The target is an ANTAR domain-containing protein from an unclassified Streptomyces, possibly just one domain of it.

Target sequence: MTTSREQWARTDGTFETAITRLESRNAQLQQAVDSHAVVDQAIGVLIAVYGLEPAAGFEVLREVSQRTNTKLHAIAATLIGWALGDPLPAQVRQELESAAQVRARCQDVQDQNVSSGQRPRS

Starting minibinder: SNKNKAIILNLAKELYHLYPSYRRIIKELEELGEEAEEIKREVEKEFEKQKSRATEKLRELIS

Modelled complex:
């Protein structure tokens, strides 16, 4: 059982209202920014498969696009097709694995620094 | 239409959008100062939980 919700209700109605608003915005953002795009979904696949943050995922797509001389959205569509069960062309697989592995290692180091208690300023 | 296809696309979209939503919530909580530190910790914990759940499920589906 969590005690945090009970503490919120007892502490201050301002905090409870802020949390409710933030939770509602989070859900709405996931639905309302449902605008497109094959690129956004491809980045989500890269987050899941390689542990990349969104900015790194975008850079991977850009690098693969450049190395295969293929438009960015076409690379993204190819990756989504692969996630849905289609084969991944060998050239794209090779460039994708190369670009993603380098960036995943860099993120591992940075994620450990954040997880080890780096304090945000407030 | 495959149920798995819709789930994969929704999970991928969820993972992409989770980060900007989380960053905005954390920024607003930081503006409230030390009074919001416990709430901030719970939001961070929920972010990691949602990220891990979506990641594991998506990996399972696209194996």

Every structure and outcome here comes from a prediction model, and no binding has been measured.

What does p.Glu35Ala do to the starting design? It lowers predicted affinity. Glu35, in the binder's second helix, only grazes the target's Phe15, yet with alanine there the model cannot place the binder with confidence. So faint a contact hardly explains the loss. The starting design remains the incumbent, the best so far.

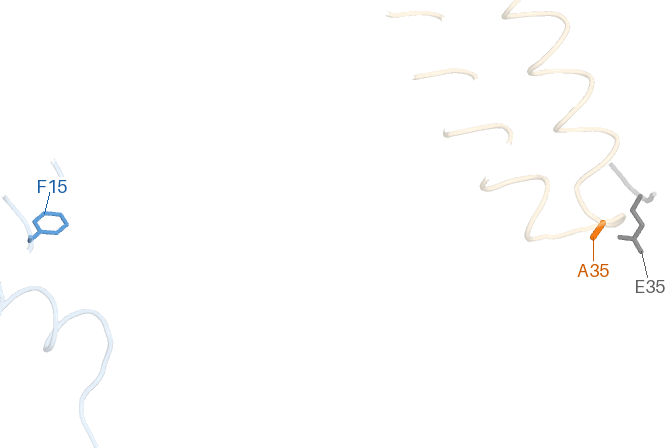
The p.Glu35Ala site with target Phe15, showing the old side chain in gray, the new one in orange and the target in blue. Throughout, dashed lines are the polar contacts of just the one model drawn; the text goes by what most predictions agree on, which may be fewer bonds.

How does p.Lys13Gly, in the first helix, compare? Predicted affinity is much higher. Lys13 lies against the target's Asp34 and forms a salt bridge with it, whereas glycine just brushes target Gln41. The binder shifts, and its His17 leaves target Gln30. A salt bridge looks worth keeping, but this long, charged side chain may be holding the binder in a less favorable position. The mutant becomes the incumbent.

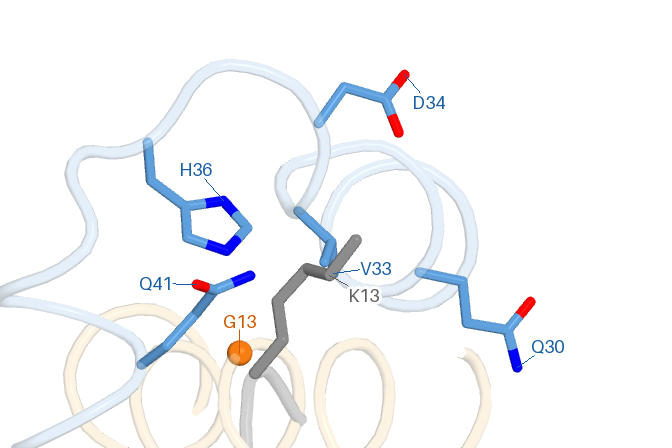
The p.Lys13Gly site with target Gln30, Val33, Asp34, His36 and Gln41.

What happens with p.Tyr16Ile? The mutant has far lower predicted affinity. Tyr16, on the first helix, rests against the target's Asp40, Ile43 and Pro54, while isoleucine yields no reliable pose. A shorter, branched side chain probably cannot cover the same surface as a flat aromatic ring. Tyrosine stays.

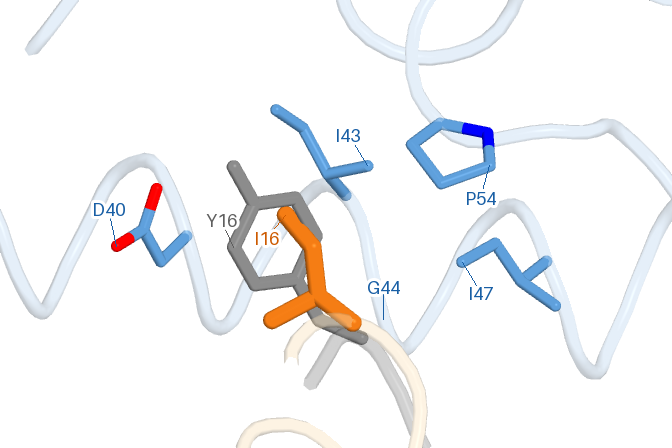
The p.Tyr16Ile site with target Asp40, Ile43, Gly44, Ile47 and Pro54.

And p.Ile62Leu, near the end of the second helix? Predicted affinity comes out lower. In the incumbent, Ile62 nestles against the target's Val45, Trp82 and Ala83, but leucine keeps only Ala83. The two side chains are equally large and similarly hydrophobic, so the position of the branch seems to decide the fit. The replacement is dropped.

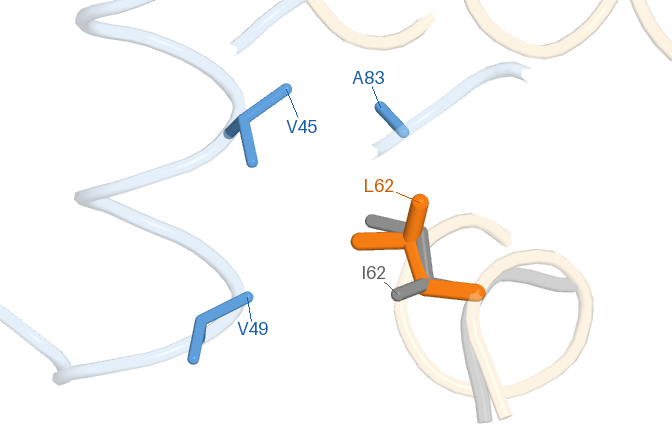
The p.Ile62Leu site with target Val45, Val49 and Ala83, with the old binder overlaid on the new pose.

What does a charge reversal, p.Glu35Lys, bring? It brings much lower predicted affinity. The incumbent's Glu35 leans on target Phe15, and lysine finds no lasting partner. Elsewhere, binder Tyr19 gains target Glu53, while binder Ile62 loses target Trp82. The positive charge may be disturbing how the binder sits well beyond this site. Glutamate is retained.

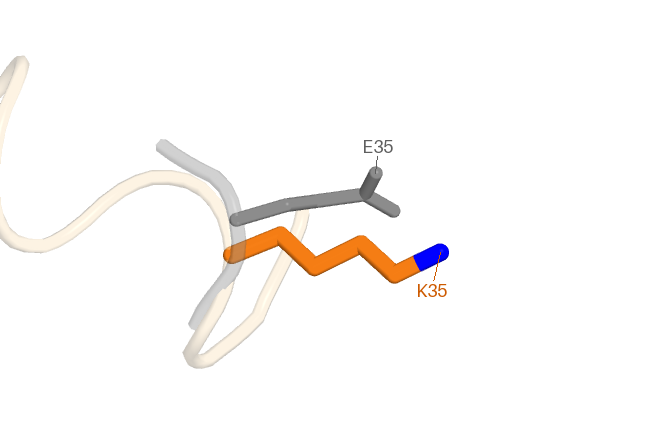
The p.Glu35Lys site, with the old binder overlaid on the new pose and no target residue near enough to draw.

How does p.Tyr16Gln fare? Predicted affinity is far lower than the incumbent's. Glutamine still touches the target's Asp40 and Ile43, but gives up Pro54. The pose moves, and binder Ile62 comes away from target Trp82. Aromatic rings often stack well against proline, and a flexible amide is likely a poor substitute. The incumbent stands.

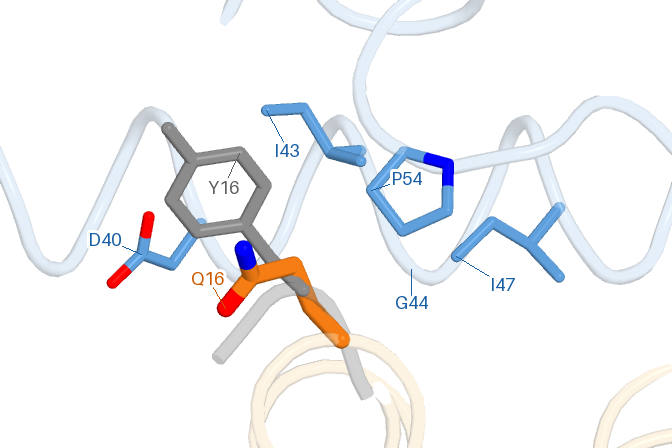
The p.Tyr16Gln site with target Asp40, Ile43, Gly44, Ile47 and Pro54.

What is the effect of p.Arg23Ser, in the first helix? Predicted affinity is essentially unchanged. Neither arginine nor serine makes steady contact with the target, although the pose does shift. That suggests the position contributes little to the interface. With nothing gained, Arg23 stays.

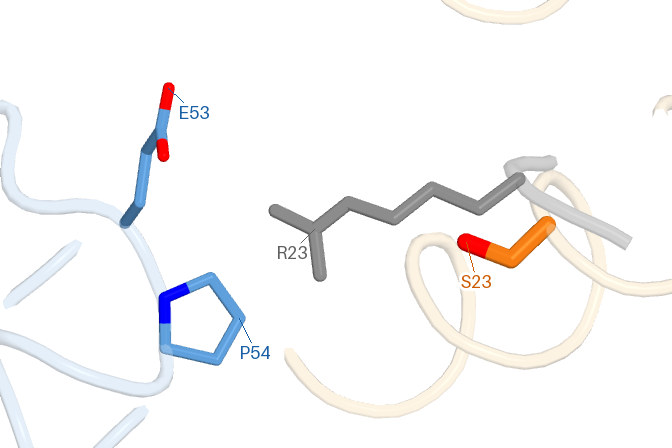
The p.Arg23Ser site with target Glu53 and Pro54.

Where does p.Tyr16Val land? Its predicted affinity is lower. Like glutamine, valine holds on to the target's Asp40 and Ile43, misses Pro54 and moves the binder. Being hydrophobic is apparently not enough without tyrosine's reach, though the contacts do not explain why valine costs less than isoleucine or glutamine. It is not carried forward.

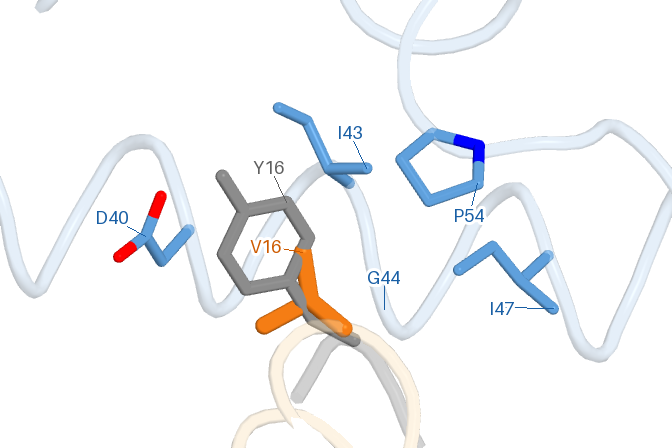
The p.Tyr16Val site with target Asp40, Ile43, Gly44, Ile47 and Pro54.

What about p.Glu35Arg? Here predicted affinity is much lower. Arginine trades glutamate's contact with target Phe15 for a glancing touch on target Trp8, and binder Tyr19 again picks up target Glu53. The resemblance to lysine suggests that a long, positive side chain is unwelcome here. The incumbent is unchanged.

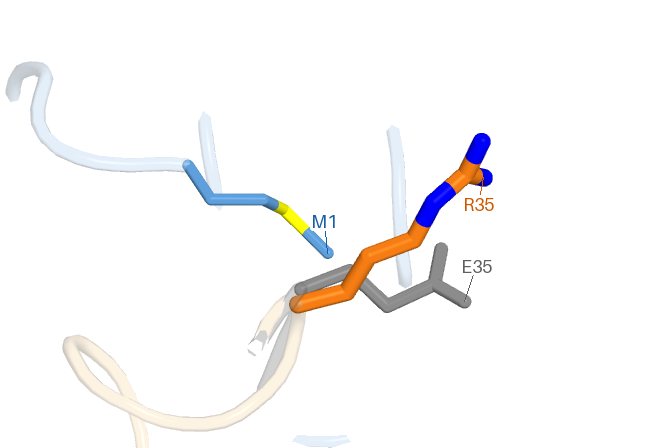
The p.Glu35Arg site with target Met1, with the old binder overlaid on the new pose.

How does the second helix respond to p.Thr55Phe? Predicted affinity ends up far lower. Thr55 sits against the target's Ala48, and with phenylalanine no dependable pose emerges. Alanine's small side chain lets a neighboring helix come close, so there is probably no room for a bulky ring between them. Threonine is kept.

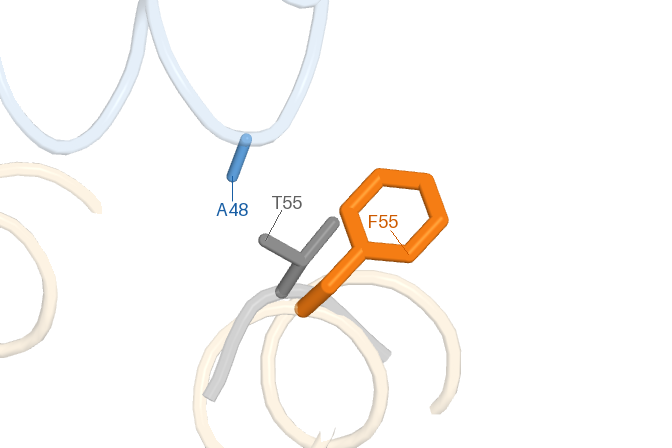
The p.Thr55Phe site with target Ala48, with the mutant overlaid on the earlier design's pose.

Does p.Gly13Asn make a difference? Predicted affinity stays about level. Glycine skims target Gln41, and asparagine skims both Gln41 and Asp40. As the pose adjusts, binder Tyr19 gains target Glu53 and binder Leu9 loses target Leu84. Since a modest neutral side chain serves about as well, the earlier gain probably came from removing lysine more than from anything unique to glycine. Gly13 remains.

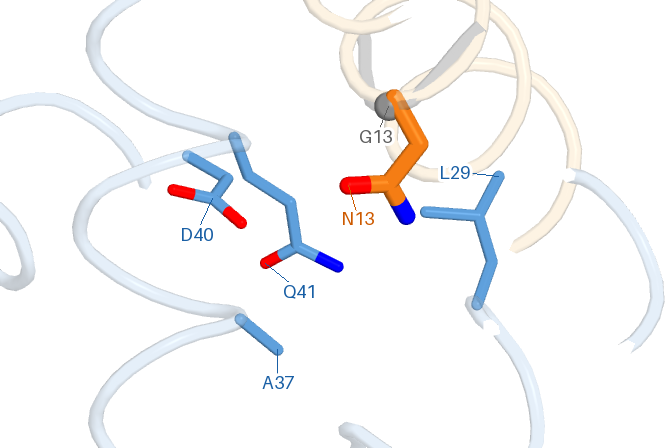
The p.Gly13Asn site with target Leu29, Ala37, Asp40 and Gln41, with the old binder overlaid on the new pose.

What comes of p.Tyr16His? The result is much lower predicted affinity. Tyrosine's contacts with the target's Asp40, Ile43 and Pro54 give way to a complex the model cannot settle on. Histidine is aromatic but smaller and more polar, so this patch seems to need tyrosine's size as well as its ring. The mutant is set aside.

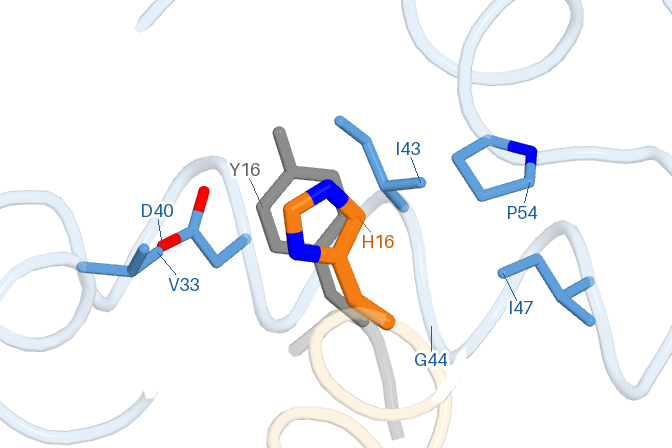
The p.Tyr16His site with target Val33, Asp40, Ile43, Gly44, Ile47 and Pro54.

How does p.Glu35Ile turn out? Predicted affinity is roughly the same. Isoleucine gives up the contact with target Phe15 and makes no stable new one, so neither that contact nor the negative charge appears essential. This fits the idea that lysine and arginine do harm through their positive charge, but leaves the alanine result in the starting design unexplained. The incumbent keeps Glu35.

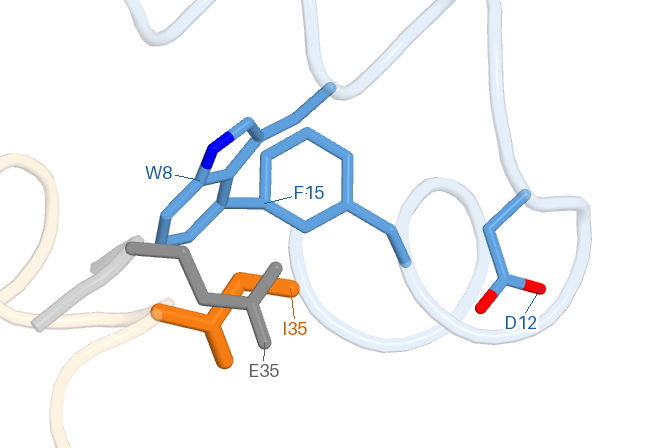
The p.Glu35Ile site with target Trp8, Asp12 and Phe15.

What does p.Ala36Gly do next door? Predicted affinity is higher. Ala36, in the second helix, makes only fleeting contact with target Phe15, and glycine has no steady contact at all, so the contacts do not account for the gain. Glycine usually destabilizes a helix, but its flexibility might let this stretch settle more comfortably. This mutant takes over as the incumbent.

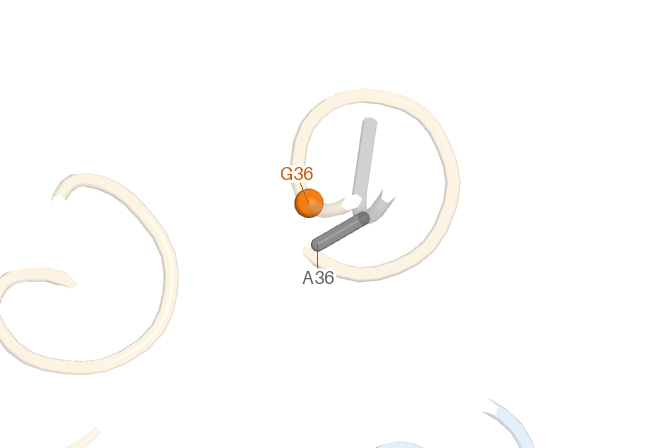
The p.Ala36Gly site, with the old binder overlaid on the new pose and no target residue near enough to draw.

What follows from p.Phe47Met, further along that helix? Predicted affinity is far lower. Phe47 only just reaches the target's Leu22, yet the methionine mutant has no trustworthy pose. That light touch is an unlikely explanation. The ring may instead help brace the binder's helices against each other, a job flexible methionine could do less well. Phenylalanine stays.

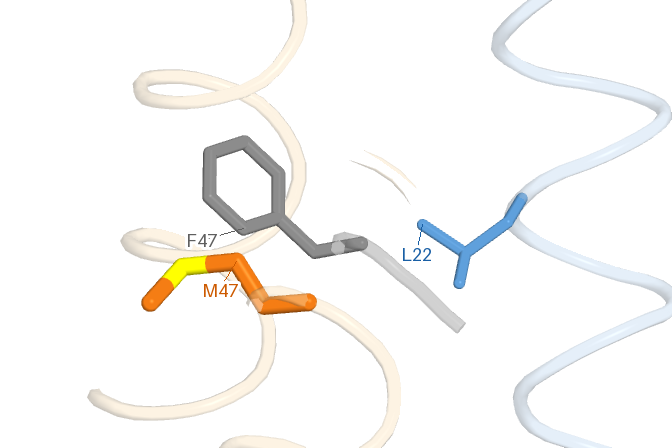
The p.Phe47Met site with target Leu22.

How does p.Ile8Leu, early in the first helix, perform? It gives lower predicted affinity. Ile8 lies against target Leu84, and leucine adds target Ala83. The binder also shifts, and its His17 gains a hydrogen bond to target Asp40. However, binder Leu9 loses target Leu84 and binder Ile62 loses target Trp82. The new contacts apparently fail to repay that lost hydrophobic packing, and Ile8 is retained.

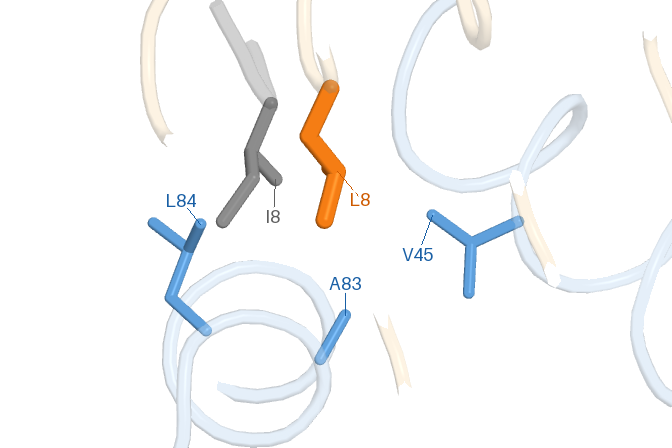
The p.Ile8Leu site with target Val45, Ala83 and Leu84.

What happens when p.Ile25Asp puts a charge on the first helix? The mutant shows higher predicted affinity. Ile25 contacts the target's Arg21 and Leu22, whereas aspartate lies against target Trp8. The change of partner may reflect a better fit to the target's N-terminal region. Attraction to Arg21 is tempting as an explanation, but no salt bridge appears. The mutant becomes the incumbent.

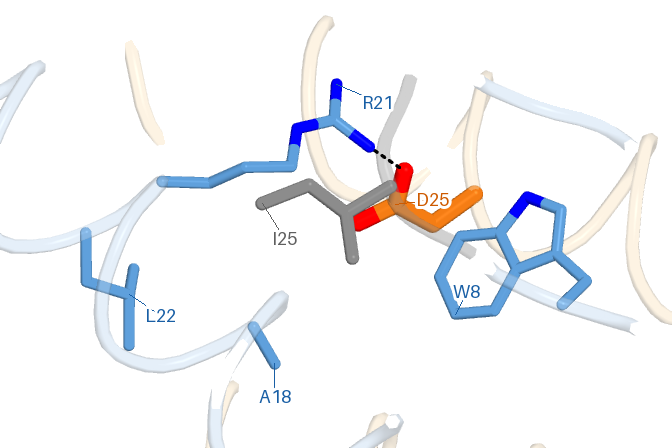
The p.Ile25Asp site with target Trp8, Ala18, Arg21 and Leu22.

The best design overall carries p.Lys13Gly, p.Ala36Gly and p.Ile25Asp. Its predicted affinity is much higher than the starting design's, and its interface is modelled with confidence.

Final sequence: SNKNKAIILNLAGELYHLYPSYRRDIKELEELGEEGEEIKREVEKEFEKQKSRATEKLRELIS

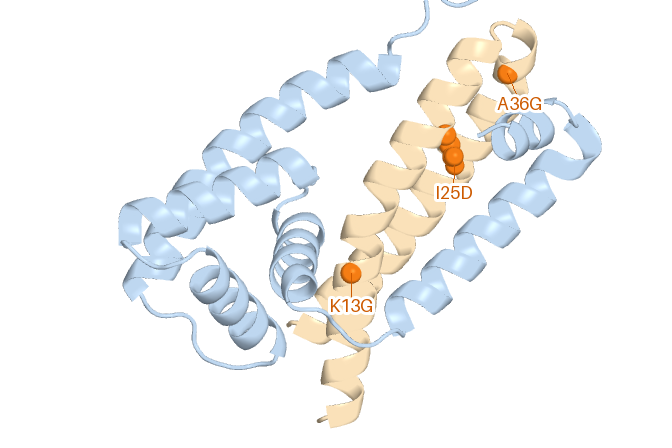
The final complex, with the target in pale blue, the binder in pale orange and side chains that differ from the start as orange spheres.

So what does this target want? The predictions favor close, largely hydrophobic packing along its helix from Asp40 to Ala48. Binder Tyr16 spans target Asp40, Ile43 and Pro54, and every substitute tried does worse. Binder Leu9, Ala12, Leu15 and Tyr19 extend that surface over target Gln41, Gly44, Ile47 and Ala48, while binder Thr55, Leu58 and Arg59 gather around Ala48. Nearby, isoleucine is preferred to leucine at binder positions 8 and 62, which together cover target Trp82, Ala83 and Leu84.

Toward the target's N-terminus, the favored design surrounds Trp8 with binder Asp25, Leu29, Leu32 and a hydrogen-bonding Glu28. Binder Ile39, Glu42 and Glu46 meet target Thr14, Phe15 and Leu22, respectively. Apart from position 25, these assignments rest on the modelled structure alone.

Elsewhere on the binder, the predictions favor a small, neutral residue at 13, glycine at 36 and phenylalanine at 47. They argue against lysine at 13 despite its salt bridge, a positive charge or alanine at 35, a bulky ring at 55, and giving up the tyrosine at 16.